Side-chain swaps in a minibinder against a ferritin-like protein

The target is a ferritin-like domain-containing protein from a Thermoproteota archaeon.

Target sequence: MEGEKLIQFLRKQIDLENEIVEEGNRSVEGIRNELVRELIRGIALDSMKRANMLRATIALLSGAKIFLTEEREKISDQIKRHIELEKTAMETYSSLLDQVLDERVKLLLDYILKDEKRHHQLLLRIDSTIVRAGTLREKDAWDMFWRYSVFHGLQEVDHRVN

Starting binder sequence: EDDMDKLEDQMEKIARLQKKRFKTLLKLGKSGGPSVKEALEVYQESRDEIDEAFAELMDNVYEDYRRRKRRR

Predicted starting complex, target first:
């Protein structure tokens, strides 16, 4: 019963996040400013990501397991490749900041670069936690799942602005 | 138990923050031409606050899960 109450609270939050997705998708049609439209789409994407993470939480509370054991080397290779792509992206955005004259574009690139740096630090922590530890602690898995995945969604939206 | 009331209060806080951010951006978009700096500041103003509030909510969900797991 108490576990059922917790799951029902999580479903209520999923419903709220889905409402934000629907409202965001509907609202952008009434907005002519393209930057504001894309930022509202970003909020909707954040809500979609949170709803998916809440669904994963319900699965974990219902007995599902995170399986990292047999796929660890494949995941490590993918993380390391992503780290190199992030490094290249950061170098590219830093170079563009030095070349661009339009102050509005500079503000957007600076925002993107700051998010790439944050995402890069998160990937380094994931690599350190997953690849170097023989056993993933339950609290660390929980922290990776919630604290770092939220920022990943925002990073993808900013990456597309380029 | 009081733990559920705390989780409900945290969920309401997150909903209020998300609604405020969304409403402010909509208002700015309808005003007919915010600067890039203005739009980005509104977008970011509550982002970190929402992310921290959500992370705190999920820490409390984890602690509740841990307590139930130990009682078995």

All structures and binding outcomes here are computed predictions, not measurements.

1. The first variant swaps binder R to E at position 21, G to D at 33, L to N at 40 and Y to V at 43. Predicted binding is weaker, so the starting binder remains the working design. Originally, R21 forms a salt bridge with target D46, L40 lies against target L107 and L108, and Y43 covers target L39, I43 and Y111. The variant cannot be placed reliably, but an acid facing D46 and less hydrophobic surface on the binder's second helix are plausible costs.

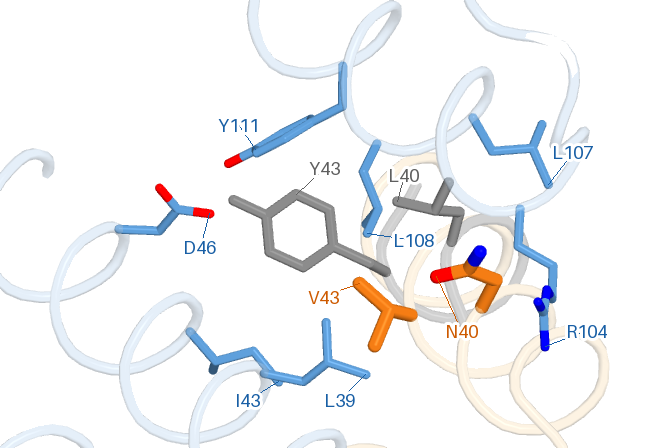
Y to V at position 43 and L to N at 40 near target L39, I43, L108 and Y111, with old side chains gray, new ones orange and target residues blue. The close-ups each come from a single predicted structure, whose polar contacts are dashed; the text follows the consensus of the predictions, so the two can differ.

2. Swapping A to E at position 15, F to R at 54, Y to S at 65 and R to K at 71 makes predicted binding much weaker. In the working design, F54 rests on target R50 and L54, Y65 meets target L61, and A15 grazes target L16. No dependable complex emerges for the variant. Arginine at 54 would put like charge beside target R50, although its effect cannot be separated from the others.

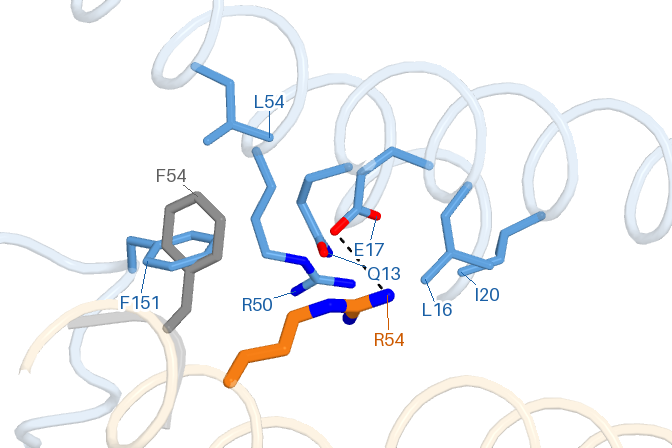
F to R at position 54, with target R50, L54 and F151.

3. With D to E at position 48, predicted binding is stronger, and the swap is kept. Neither acid holds a steady target contact from this second-helix site. Elsewhere, binder E8 gains a salt bridge with target K12 and binder L40 reaches target L39, while some other packing is lost. These shifts do not clearly explain the gain.

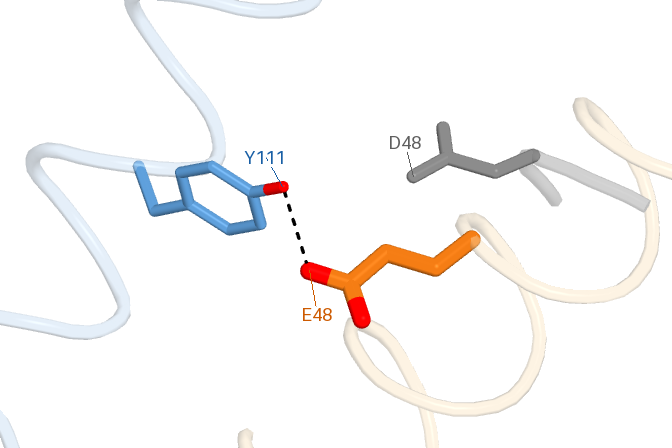
D to E at position 48, with target Y111.

4. This variant combines L to Q at position 26, Q to I at 44, I to V at 50 and L to Y at 57. Predicted binding is stronger, and all four enter the working design. I44 gives up a hydrogen bond to target D115 but fits against target L108, Y111 and I112, a patch that plausibly prefers a nonpolar partner. Q26 adds a hydrogen bond to the backbone of target S27. Position 57 shifts from target F9 to L10 and Q13, while position 50 stays marginal. No single swap can take the credit.

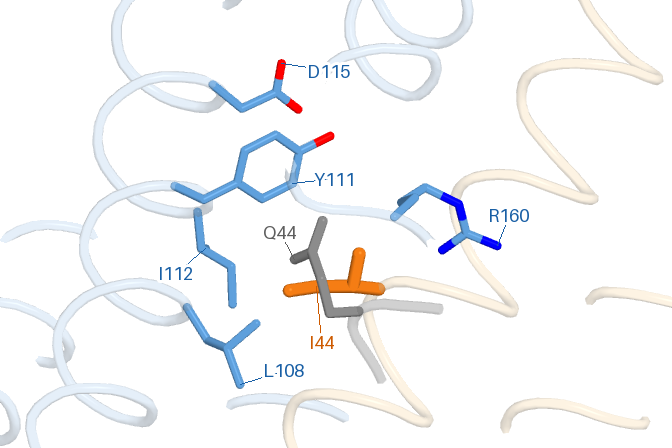
Q to I at position 44, with target L108, Y111, I112 and D115.

5. The swaps M to Q at position 11, Q to S at 18, Q to I at 26 and R to A at 47 give much weaker predicted binding. Binder R47 bridges to the acidic cluster of target D46, D115 and E116 and hydrogen-bonds to target H119, whereas alanine only touches target Y111. Losing that charge pairing is a likely cost. The first helix also loses its hydrogen bonds to target S47 and S27, and position 11 trades target K12, Q13 and L16 for F9.

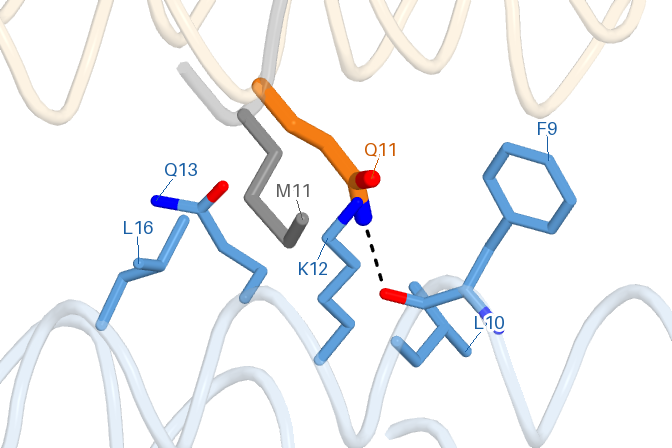
M to Q at position 11, with target F9, K12, Q13 and L16.

6. Next come M to L at position 4, R to Q at 21, F to L at 22 and Y to R at 43. Predicted binding is about the same, and the swaps are not kept. L4 loses target L6, and the smaller L22 no longer reaches target S27 or I40. Q21 drops the salt bridge to target D46, but R43 forms its own while still lying along target L39, G42 and I43. That replacement, with new hydrogen bonds from binder Q18 to target E17 and R50, may offset the losses.

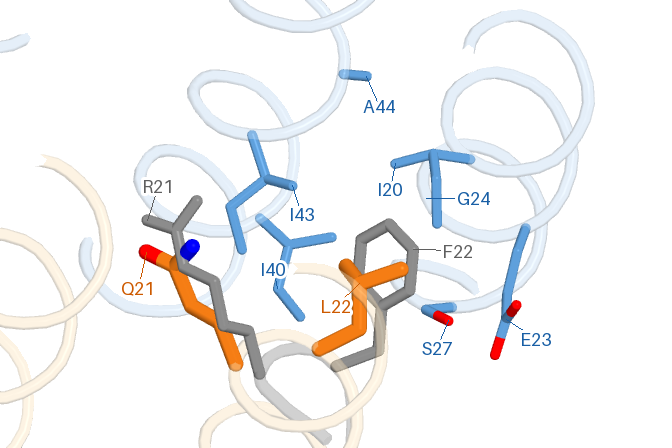
F to L at position 22 and R to Q at 21, with target I20, E23, I40 and I43.

7. A lone swap of Y to W at position 43 leaves predicted binding essentially unchanged, so tyrosine stays. Tryptophan keeps target L39, G42 and I112, loses target I43 and adds a hydrogen bond to the L39 backbone. The site appears to accommodate the larger ring without rewarding it.

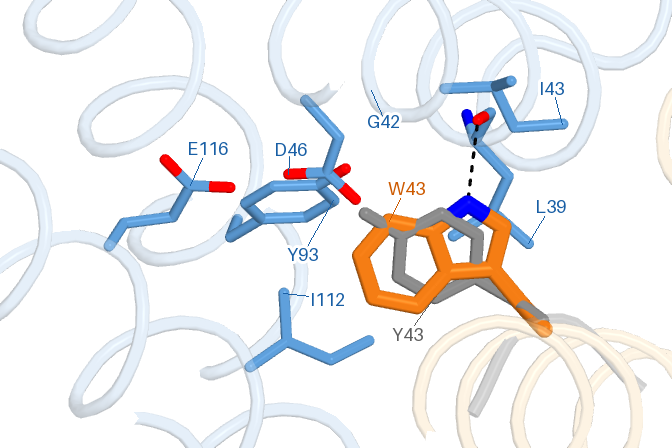
Y to W at position 43, with target L39, G42, I43 and I112.

8. The variant carrying L to Y at position 40, E to I at 52, D to L at 59 and R to E at 72 has much weaker predicted binding. Binder L40 nestles among target L35, L39, L108 and L109, but tyrosine only brushes L39. The other replaced residues have little contact to lose, and L59 gains packing on target W146. A poor fit of the bulky, hydroxyl-bearing ring among the leucines is therefore the likeliest cause, though it is not tested alone.

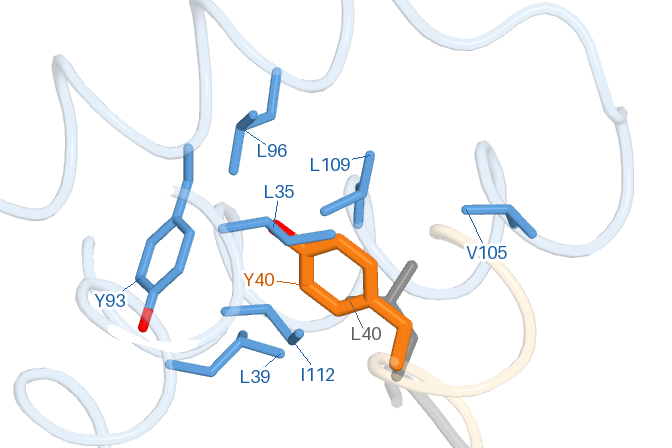
L to Y at position 40, with target L35, L39 and L109.

9. Changing E to D at position 45 makes no appreciable difference to predicted binding, and the working design keeps glutamate. Neither side chain engages the target steadily. The salt bridge from binder E8 to target K12 disappears, suggesting that it contributes little.

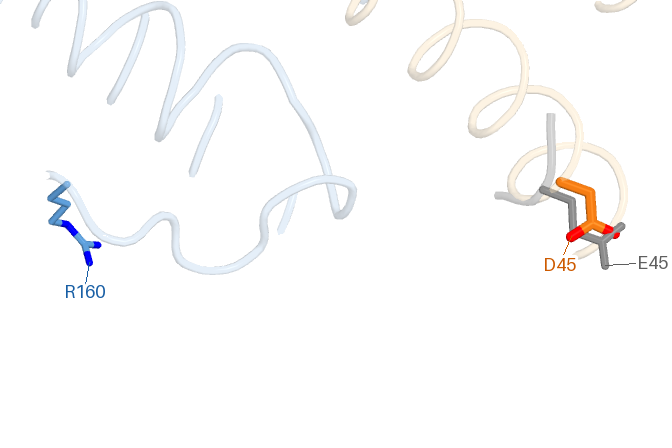
E to D at position 45, with target R160.

10. After swaps of K to E at position 19, R to H at 21, V to S at 50 and D to S at 59, predicted binding is much weaker. H21 loses the salt bridge to target D46 and scarcely reaches target I43, while binder L40 slips off target L35 and L109. Unlike variant 6, this one supplies no replacement arginine, which may matter. The other sites have only faint contacts, though the serines could destabilize the second helix.

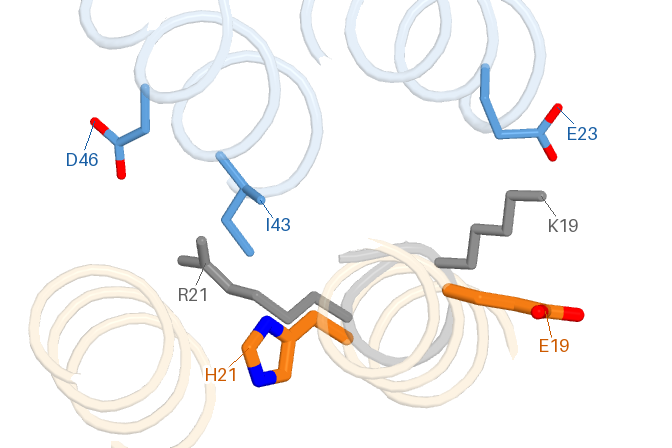
R to H at position 21 and K to E at 19, with target E23, I43 and D46.

11. Together, M to F at position 4, Q to V at 26, Y to D at 65 and R to I at 68 leave predicted binding about level and are not adopted. I68 extends its position's reach from target E2 to G3 and L6, and F4 lies on target K5 and F9. Against this, V26 loses the hydrogen bond to target S27, while D65 loses target W142 and replaces a hydrogen bond to target E138 with like charge. Gains and losses may cancel.

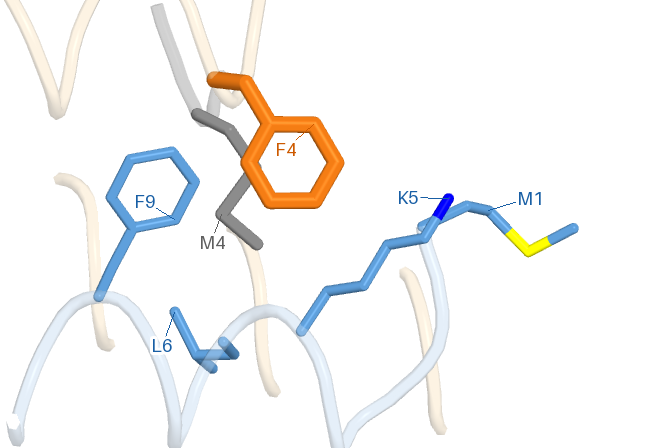
M to F at position 4, with target K5, L6 and F9.

12. Reverting Y to L at position 57 yields similar predicted binding, and Y57 is retained. Leucine returns to target F9 in place of L10 and Q13. Either side chain seems adequate, which suggests that the gain in variant 4 rests mainly on its other swaps.

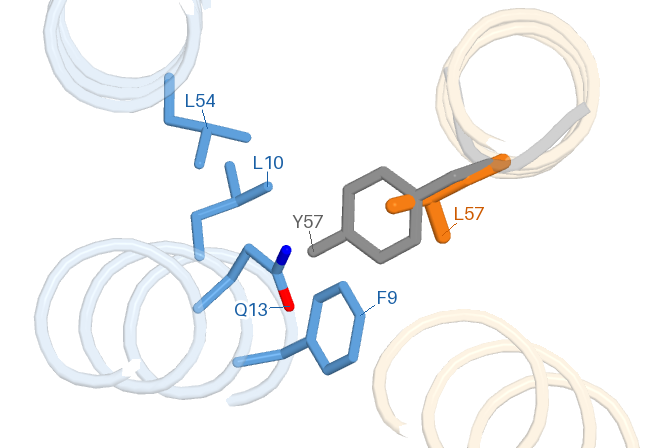
Y to L at position 57, with target F9, L10 and Q13.

13. This variant swaps M to F at position 4, D to A at 59, Y to D at 65 and R to I at 68. Predicted binding is stronger, and it becomes the working design. F4 covers target K5, L6 and F9, and I68 covers target E2, G3 and L6, extending nonpolar contact along the target's first helix. D65 again sits near the like charge of target E138. Relative to variant 11, the only differences are Q26 and A59. The retained glutamine hydrogen bond may help, as may alanine's preference for helices, since A59 has no steady target contact.

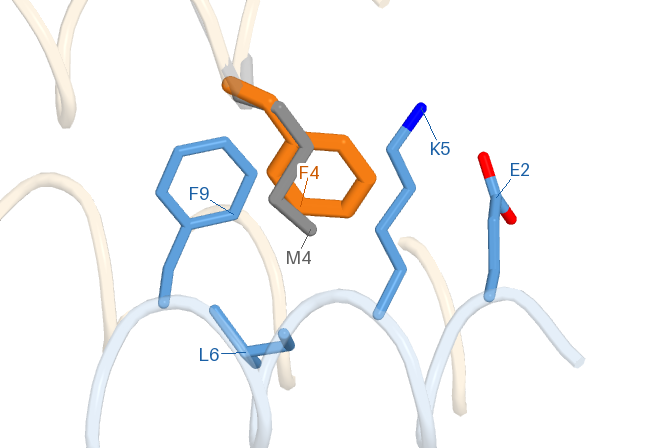
M to F at position 4, with target E2, K5, L6 and F9.

14. With L to I at position 25, predicted binding holds steady, and leucine stays. Isoleucine keeps target I40 and I43 but loses L39, and neighboring binder Q26 loses its hydrogen bond to target S27. A new salt bridge between binder D51 and target R50 may compensate.

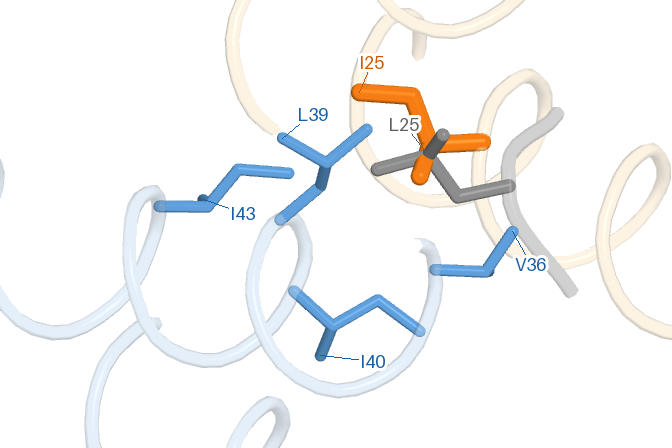
L to I at position 25, with target L39, I40 and I43.

15. A single swap, A to F at position 39, makes predicted binding much weaker. Alanine sits just within reach of target L35, V36 and L39. Phenylalanine presses on target V36 and L39, but binder L25 loses target L39 and I43, and binder Q26 loses target I31. The ring probably acts as a wedge, gaining local contact while lifting the binder's first helix away.

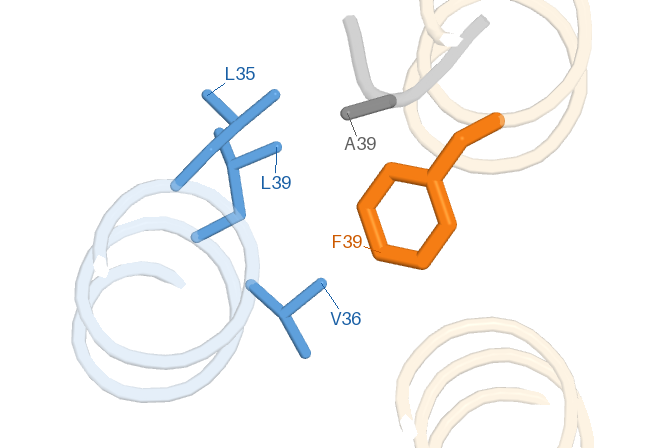
A to F at position 39, with target L35, V36 and L39.

16. Swapping E to L at position 1, F to M at 4, L to M at 7 and K to R at 37 leaves predicted binding little changed, and none is kept. L1 loses the salt bridge to target K5. M4 releases target L6 while M7 picks it up, possibly preserving coverage of that patch. R37 gains packing on target R104 and V105 but brings positive charge close to R104.

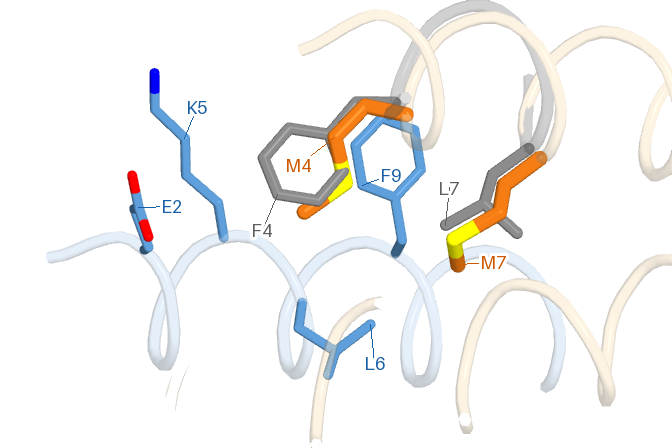
F to M at position 4 and L to M at 7, with target K5, L6 and F9.

The best design is variant 13, which also carries the swaps from variants 3 and 4. Its predicted binding is much stronger than that of the starting binder, and its interface is modelled with confidence.

Final binder sequence: EDDFDKLEDQMEKIARLQKKRFKTLQKLGKSGGPSVKEALEVYIESREEVDEAFAEYMANVYEDDRRIKRRR

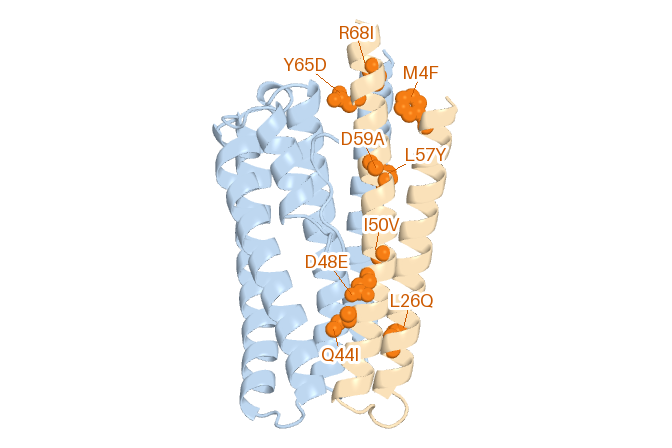
The final complex, with the target pale blue, the binder pale orange and side chains that differ from the start as orange spheres.

The predictions favor a binder that covers the hydrophobic surface around target L35, L39, I40, I43, L108 and I112 with closely fitting side chains. On the binder, that means leucine at 40, aliphatic residues at 25 and 44, a sizable hydrophobe at 22 and a long or aromatic side chain at 43. Position 39 is best kept small. Beside this patch, target D46, D115 and E116 appear to call for arginine at binder 47, supported by another at 21 or perhaps 43, although R21 retains only its packing in the final model.

Farther along, the favored design places binder F54 against target R50, M53 and L54, and nonpolar residues at 4, 7, 11 and 68 against the target's first helix. It keeps glutamine at 26 for a backbone hydrogen bond, and glutamate at 48, which hydrogen-bonds to target Y111 in the final complex. Binder positions 45 and 57 tolerate the alternatives tried. The predictions most directly disfavor bulk at 39. With less certainty, because those swaps come in groups, they also disfavor polar or oversized residues at 40, positive charge at 54, and removing arginines near the acidic cluster without replacement.